Mutating a helical minibinder against a single-stranded DNA-binding protein

The starting design was a 78-residue minibinder that laid its third and fourth helices across the strands of its target, a single-stranded DNA-binding protein from Bacteroidota. All structures and binding outcomes here were predictions, with no measurements behind them.

Target sequence: MKNLLNSVRLIGNVGGNPEVREFEGGKKLAKLNLATNEKVTLGTGTVVENTQWHRLVAWGGVATLMERMVKKGCKLMIEGRLQHRSYLGADGSKREKSEVVVKNILLIEAKGKTVLFTETDSAEQNPVLD

Starting binder sequence: EFIELAAAFRSNSSEFIRYMDYLINKLEKNEDDDDLKNIFDIMKLLKELLKDAGDDERRILIKAFNFILRFVEDKIPF

On helix 4, binder F67, I68 and F71 covered a largely hydrophobic surface including target I11, M77, L106 and F117, while binder K63 and R70 formed salt bridges with target E119 and E79, respectively. On helix 3, binder I39 met target I11, binder I42 met target M77 and I108, and binder L45 and L46 rested on target V115. Each step mutated the best binder so far, called the reference, and only improvements were carried forward.

In step 1, with L to F at position 5, I to L at 60 and I to L at 68, predicted affinity stayed about level. Binder F5 reached target V115, L116 and F117, binder L60 settled against target F117, and binder L68 kept the isoleucine's partners. The extra hydrophobic contact brought no evident benefit.

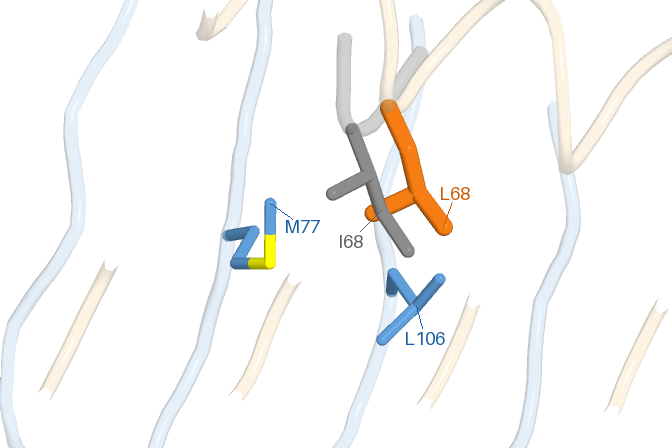
I to L at position 68 beside target M77 and L106, with the old side chain gray, the new one orange and target residues blue. The close-ups each come from a single predicted structure, whose polar contacts are dashed; the discussion ignores those that don't recur across predictions.

As for step 2, F to M at position 2, N to R at 38, I to F at 42 and F to M at 71, the binder ended up with poorer predicted binding. It could not be placed reliably. Losing the ring over target R9, I11 and M77 may have mattered, as may crowding near target I108.

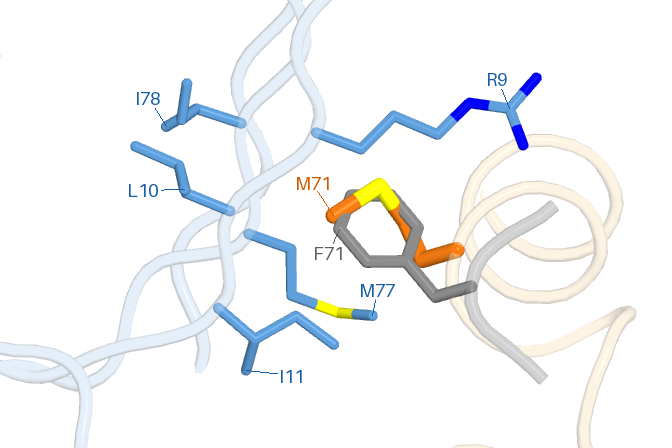
F to M at position 71, with target R9, I11 and M77.

The step 3 variant, L to Q at position 5, I to L at 68, R to K at 70 and F to H at 71, was expected to bind less tightly than the reference. Its placement was uncertain. Lysine preserved the charge that had paired with target E79, but polar histidine plausibly suited target I11 and M77 poorly.

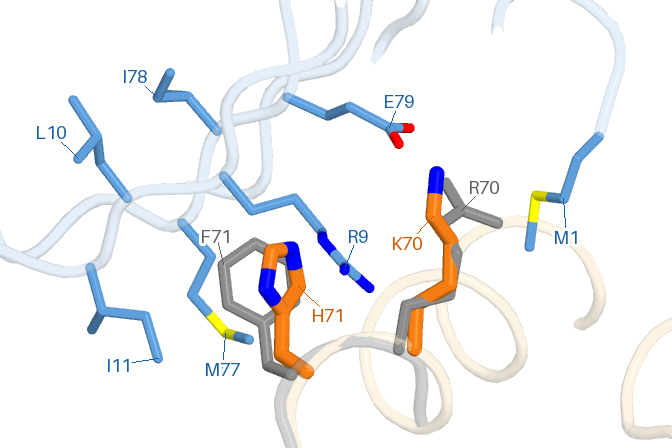
F to H at position 71 and R to K at 70, overlaid on the reference pose, with target R9, I11, M77 and E79.

In step 4, L to F at position 5, N to H at 38, L to H at 46 and F to V at 67 weakened modelled binding. No dependable pose emerged. Binder F67 had spanned target M77, I78, E79, N104, L106 and F117, a surface probably too broad for valine.

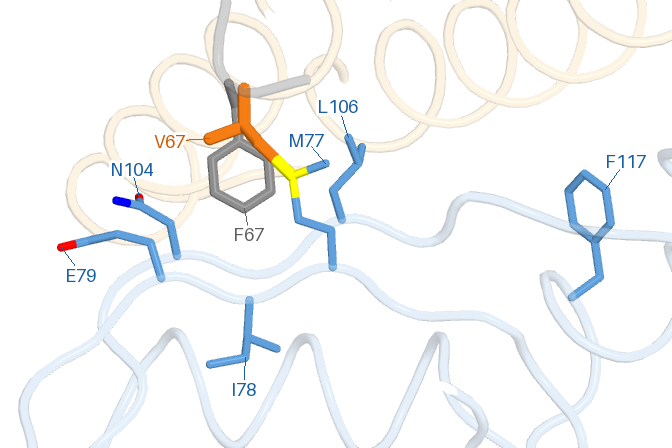
F to V at position 67, with target M77, L106 and F117.

Step 5 compared D to N at position 35 with the reference, and the prediction was worse. The binder lost its well-defined placement, although the aspartate had made no stable target contact. Its charge may have mattered, but the contacts offered no explanation.

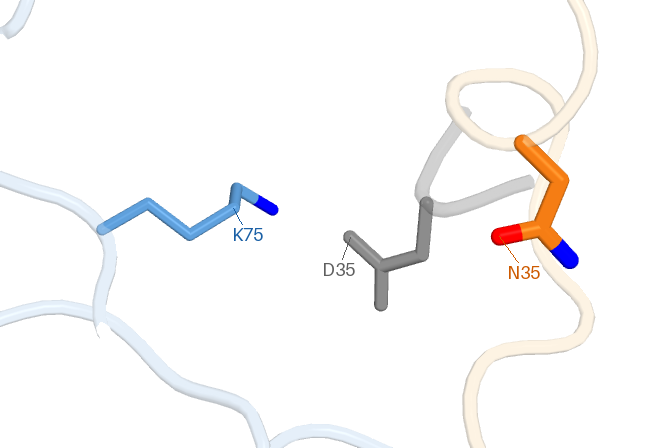
D to N at position 35, overlaid on the reference pose, with target K75.

When step 6 introduced L to Y at position 45, predicted binding held roughly steady. The tyrosine still touched target V115 and added packing and a backbone hydrogen bond at target G112, yet the starting design remained the reference.

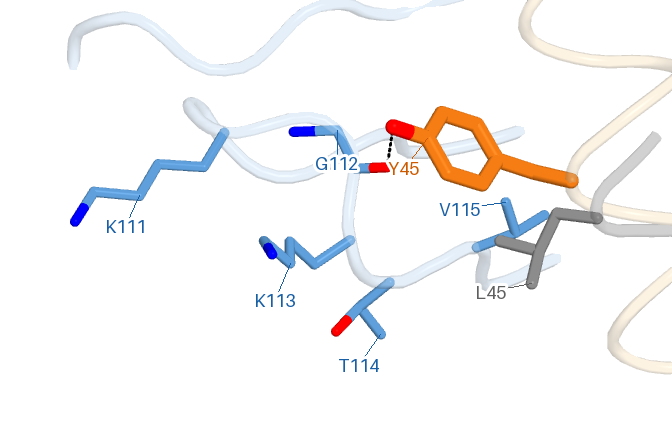
L to Y at position 45, with target G112 and V115.

With L to F at position 5, F to I at 71 and E to Q at 73 in step 7, computed affinity fell. The binding geometry was unresolved, though branched isoleucine may have been a poor substitute for a flat ring over target R9, I11 and M77.

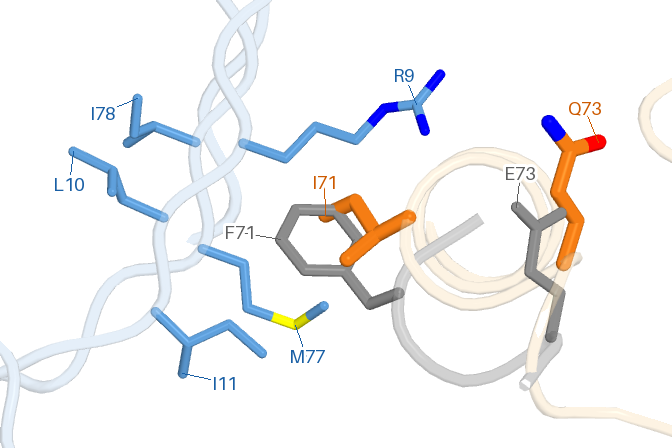
F to I at position 71 and E to Q at 73, with target R9, I11 and M77.

As for L to K at position 49, step 8 left the binder with better predicted binding, making this the new reference. Neither side chain at this helix 3 position held a steady target contact. The pose shifted, but no direct interaction explained the gain.

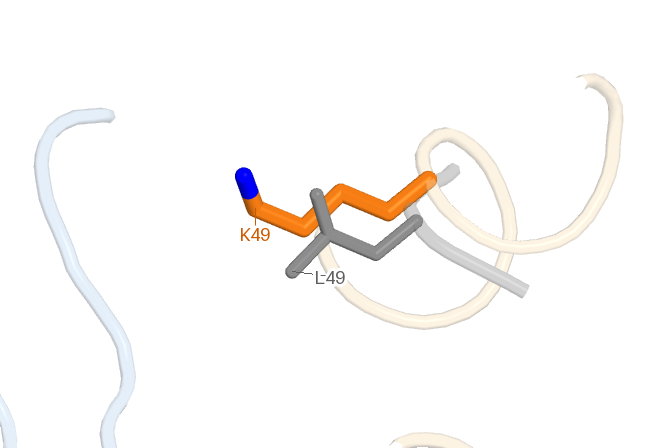
L to K at position 49, with no target residue near enough to draw.

The step 9 variant, I to V at position 42, I to Y at 60, A to M at 64 and E to R at 73, was expected to bind more tightly and became the reference. Binder Y60 lay against target F117 and hydrogen-bonded to its backbone, where isoleucine had made no lasting contact. Binder M64 extended the alanine's contact with target F117 to target L106 and V115. Binder V42 kept the same partners, and binder R73 had no steady ones. Fuller coverage around target F117 was the likely benefit, although no mutation was isolated.

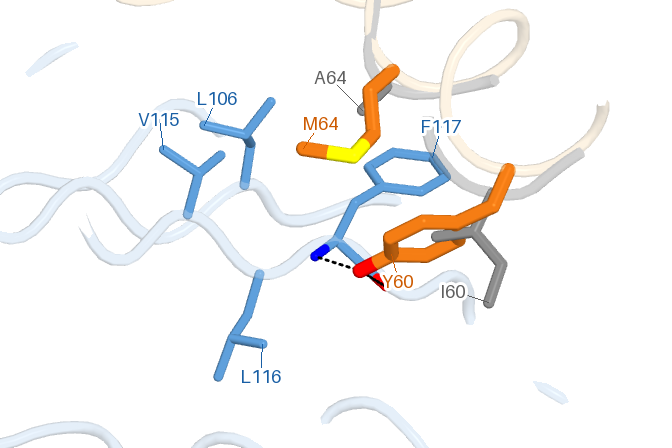
A to M at position 64 and I to Y at 60, with target L106, V115 and F117.

In step 10, Y to F at position 60, I to M at 68, F to L at 71 and R to H at 73 greatly weakened predicted binding. The complex had no trustworthy pose. Both the hydroxyl that presumably bonded to the target F117 backbone and the ring over target I11 were gone, and either loss could have contributed.

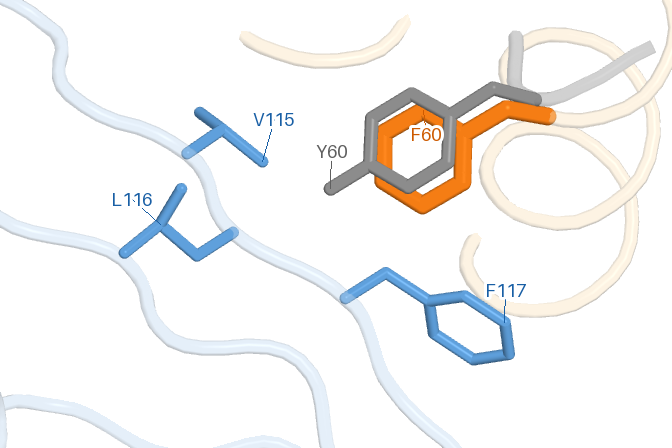
Y to F at position 60, overlaid on the reference pose, with target V115, L116 and F117.

Step 11 set N to L at position 38, L to I at 45, R to T at 70 and F to T at 71 against the reference, and the prediction was worse. Binder L38 gained packing on target K75 and I108, but the salt bridge to target E79 disappeared. Binder T71 still reached target R9, I11 and M77, probably covering them less well.

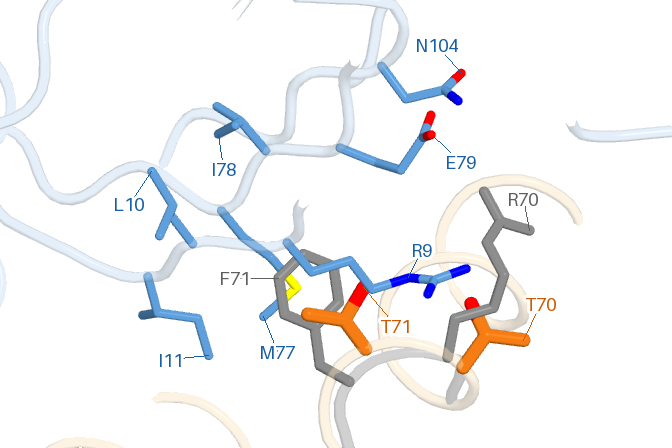
F to T at position 71 and R to T at 70, with target R9, I11, M77 and E79.

Introducing N to T at position 38, D to N at 41 and L to Y at 45 in step 12 gave tighter predicted binding and a new reference. Where asparagine had only grazed target K75, binder T38 hydrogen-bonded to it and packed against both it and target I11, fitting threonine's mix of hydroxyl and methyl groups. Binder Y45 rested on target V115, while binder N41 held no contact. Elsewhere, binder D74 paired with target R9, and some packing on target M77 was lost. Since the tyrosine alone had been neutral in an earlier background, the threonine was a plausible but unproven contributor.

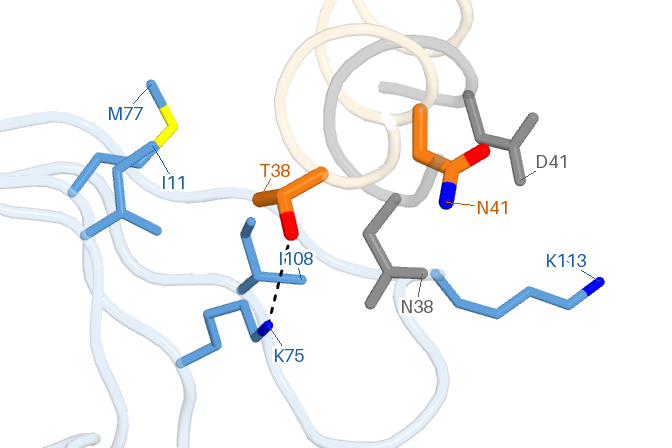
N to T at position 38 and D to N at 41, with target I11, K75 and K113.

With Y to E at position 45, F to K at 67 and I to P at 68 in step 13, computed affinity fell sharply. No reliable arrangement was found. Charges replaced rings that had faced hydrophobic surface, and proline probably disrupted helix 4.

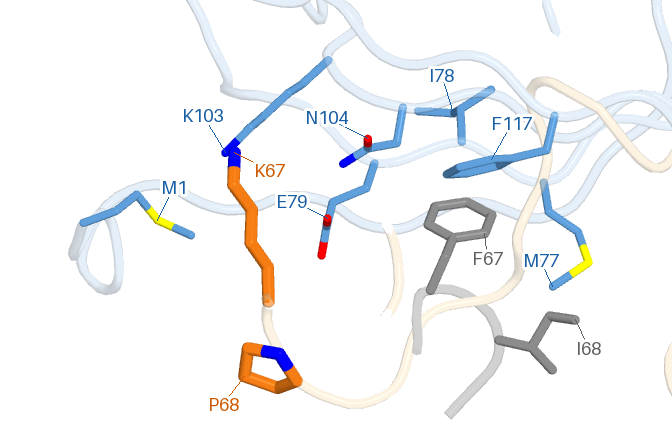
F to K at position 67 and I to P at 68, overlaid on the reference pose, with target M77, E79 and F117.

As for step 14, D to N at position 35, I to L at 39 and L to A at 50, modelled binding ended up worse. Binder N35 stayed on target I11, binder L39 moved from target I11 to M77, and position 50 remained out of contact. The salt bridge from binder D74 to target R9 also vanished, perhaps adding to the cost.

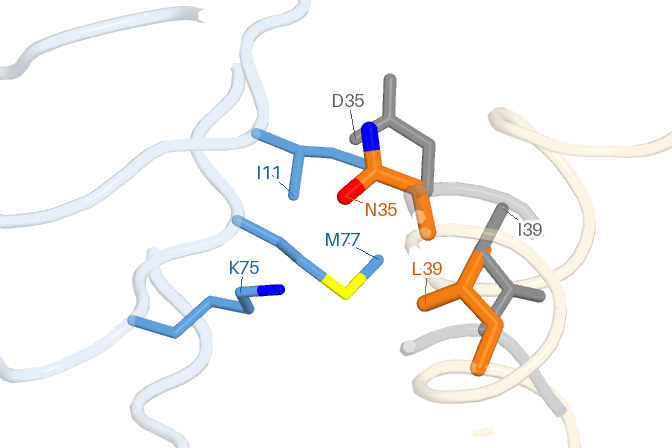
D to N at position 35 and I to L at 39, with target I11, K75 and M77.

The step 15 variant, M to F at position 64, F to A at 67, I to L at 68 and F to L at 71, was expected to bind far less tightly. It could not be positioned with confidence. A new ring at position 64 apparently failed to make up for removing both central phenylalanines.

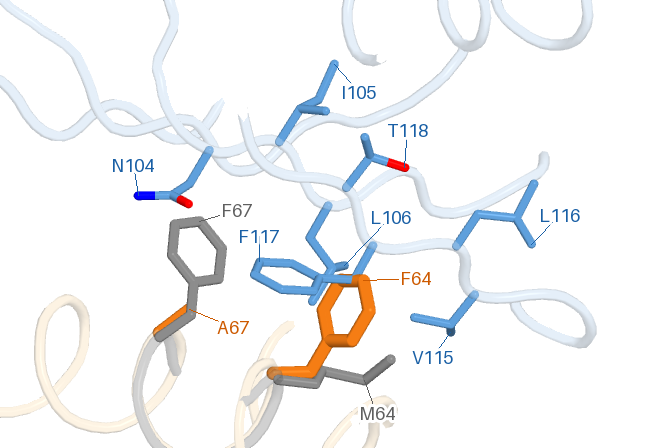
F to A at position 67 and M to F at 64, overlaid on the reference pose, with target L106, V115 and F117.

In step 16, K to E at position 63, I to T at 68 and F to I at 71 severely weakened predicted binding. The charge reversal removed the salt bridge to target E119, binder T68 lost hold of target L106, and binder I71 retained only target M77. The pose shifted, and binder T38 lost its hydrogen bond to target K75.

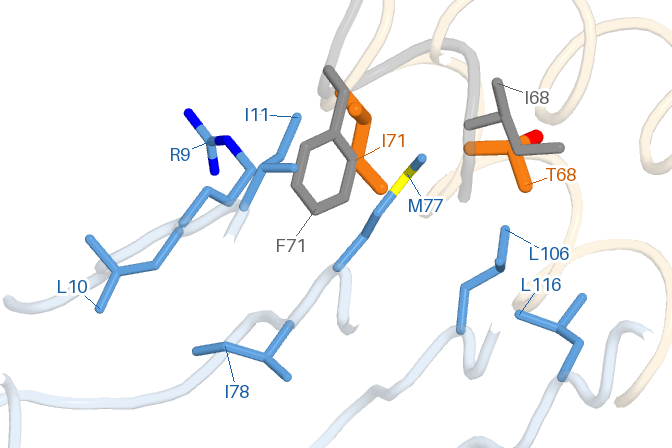
F to I at position 71 and I to T at 68, with target R9, I11, M77 and L106.

Step 17 compared S to K at position 13, D to E at 34 and F to V at 78 with the reference; the prediction was better, and the mutations were kept. These positions, in helix 2, helix 3 and the terminal loop, had no stable target contacts before or after, so the gain went unexplained.

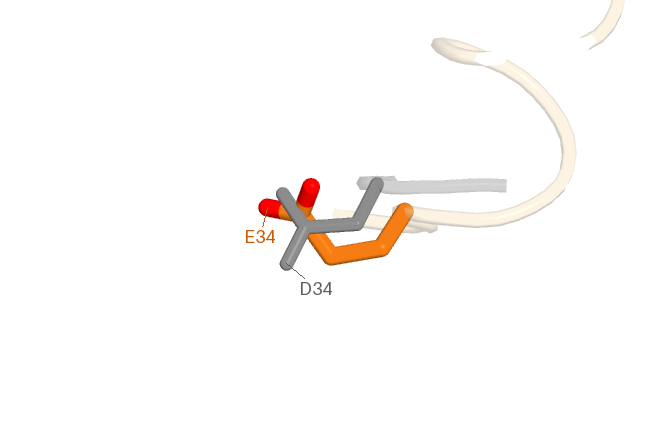
D to E at position 34, with no target residue close enough to show.

The best design combined the mutations of steps 8, 9, 12 and 17. It had a confidently modelled interface and was predicted to bind far better than the start.

Final binder sequence: EFIELAAAFRSNKSEFIRYMDYLINKLEKNEDDEDLKTIFNVMKYLKEKLKDAGDDERRYLIKMFNFILRFVRDKIPV

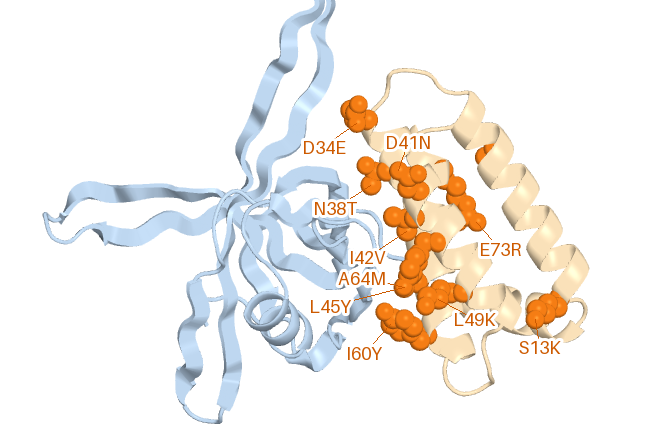
The final complex, with the target pale blue, the binder pale orange and side chains that differ from the start as orange spheres.

Overall, the predictions favored a hydrophobic centre on helix 4, with binder F67 and F71 over the surface around target M77 and binder I68 against target L106. Beside it, they favored a long nonpolar side chain at binder position 64 and a hydrogen-bonding aromatic at 60, both meeting target F117. On helix 3, the preferred design had a small hydroxyl-bearing residue at 38 for target K75, and hydrophobic or aromatic residues at 39, 42 and 45 for target I11, I108 and V115. Complementary charges lined the edge, with binder K63, R70 and D74 facing target E119, E79 and R9.

The predictions disfavored every variant that replaced binder F67 or F71 or neutralized binder D35, as well as those that reversed the charge at position 63 or put proline or threonine at 68. Most of these mutations came in groups, so the evidence for the overall pattern was firmer than that for any single residue.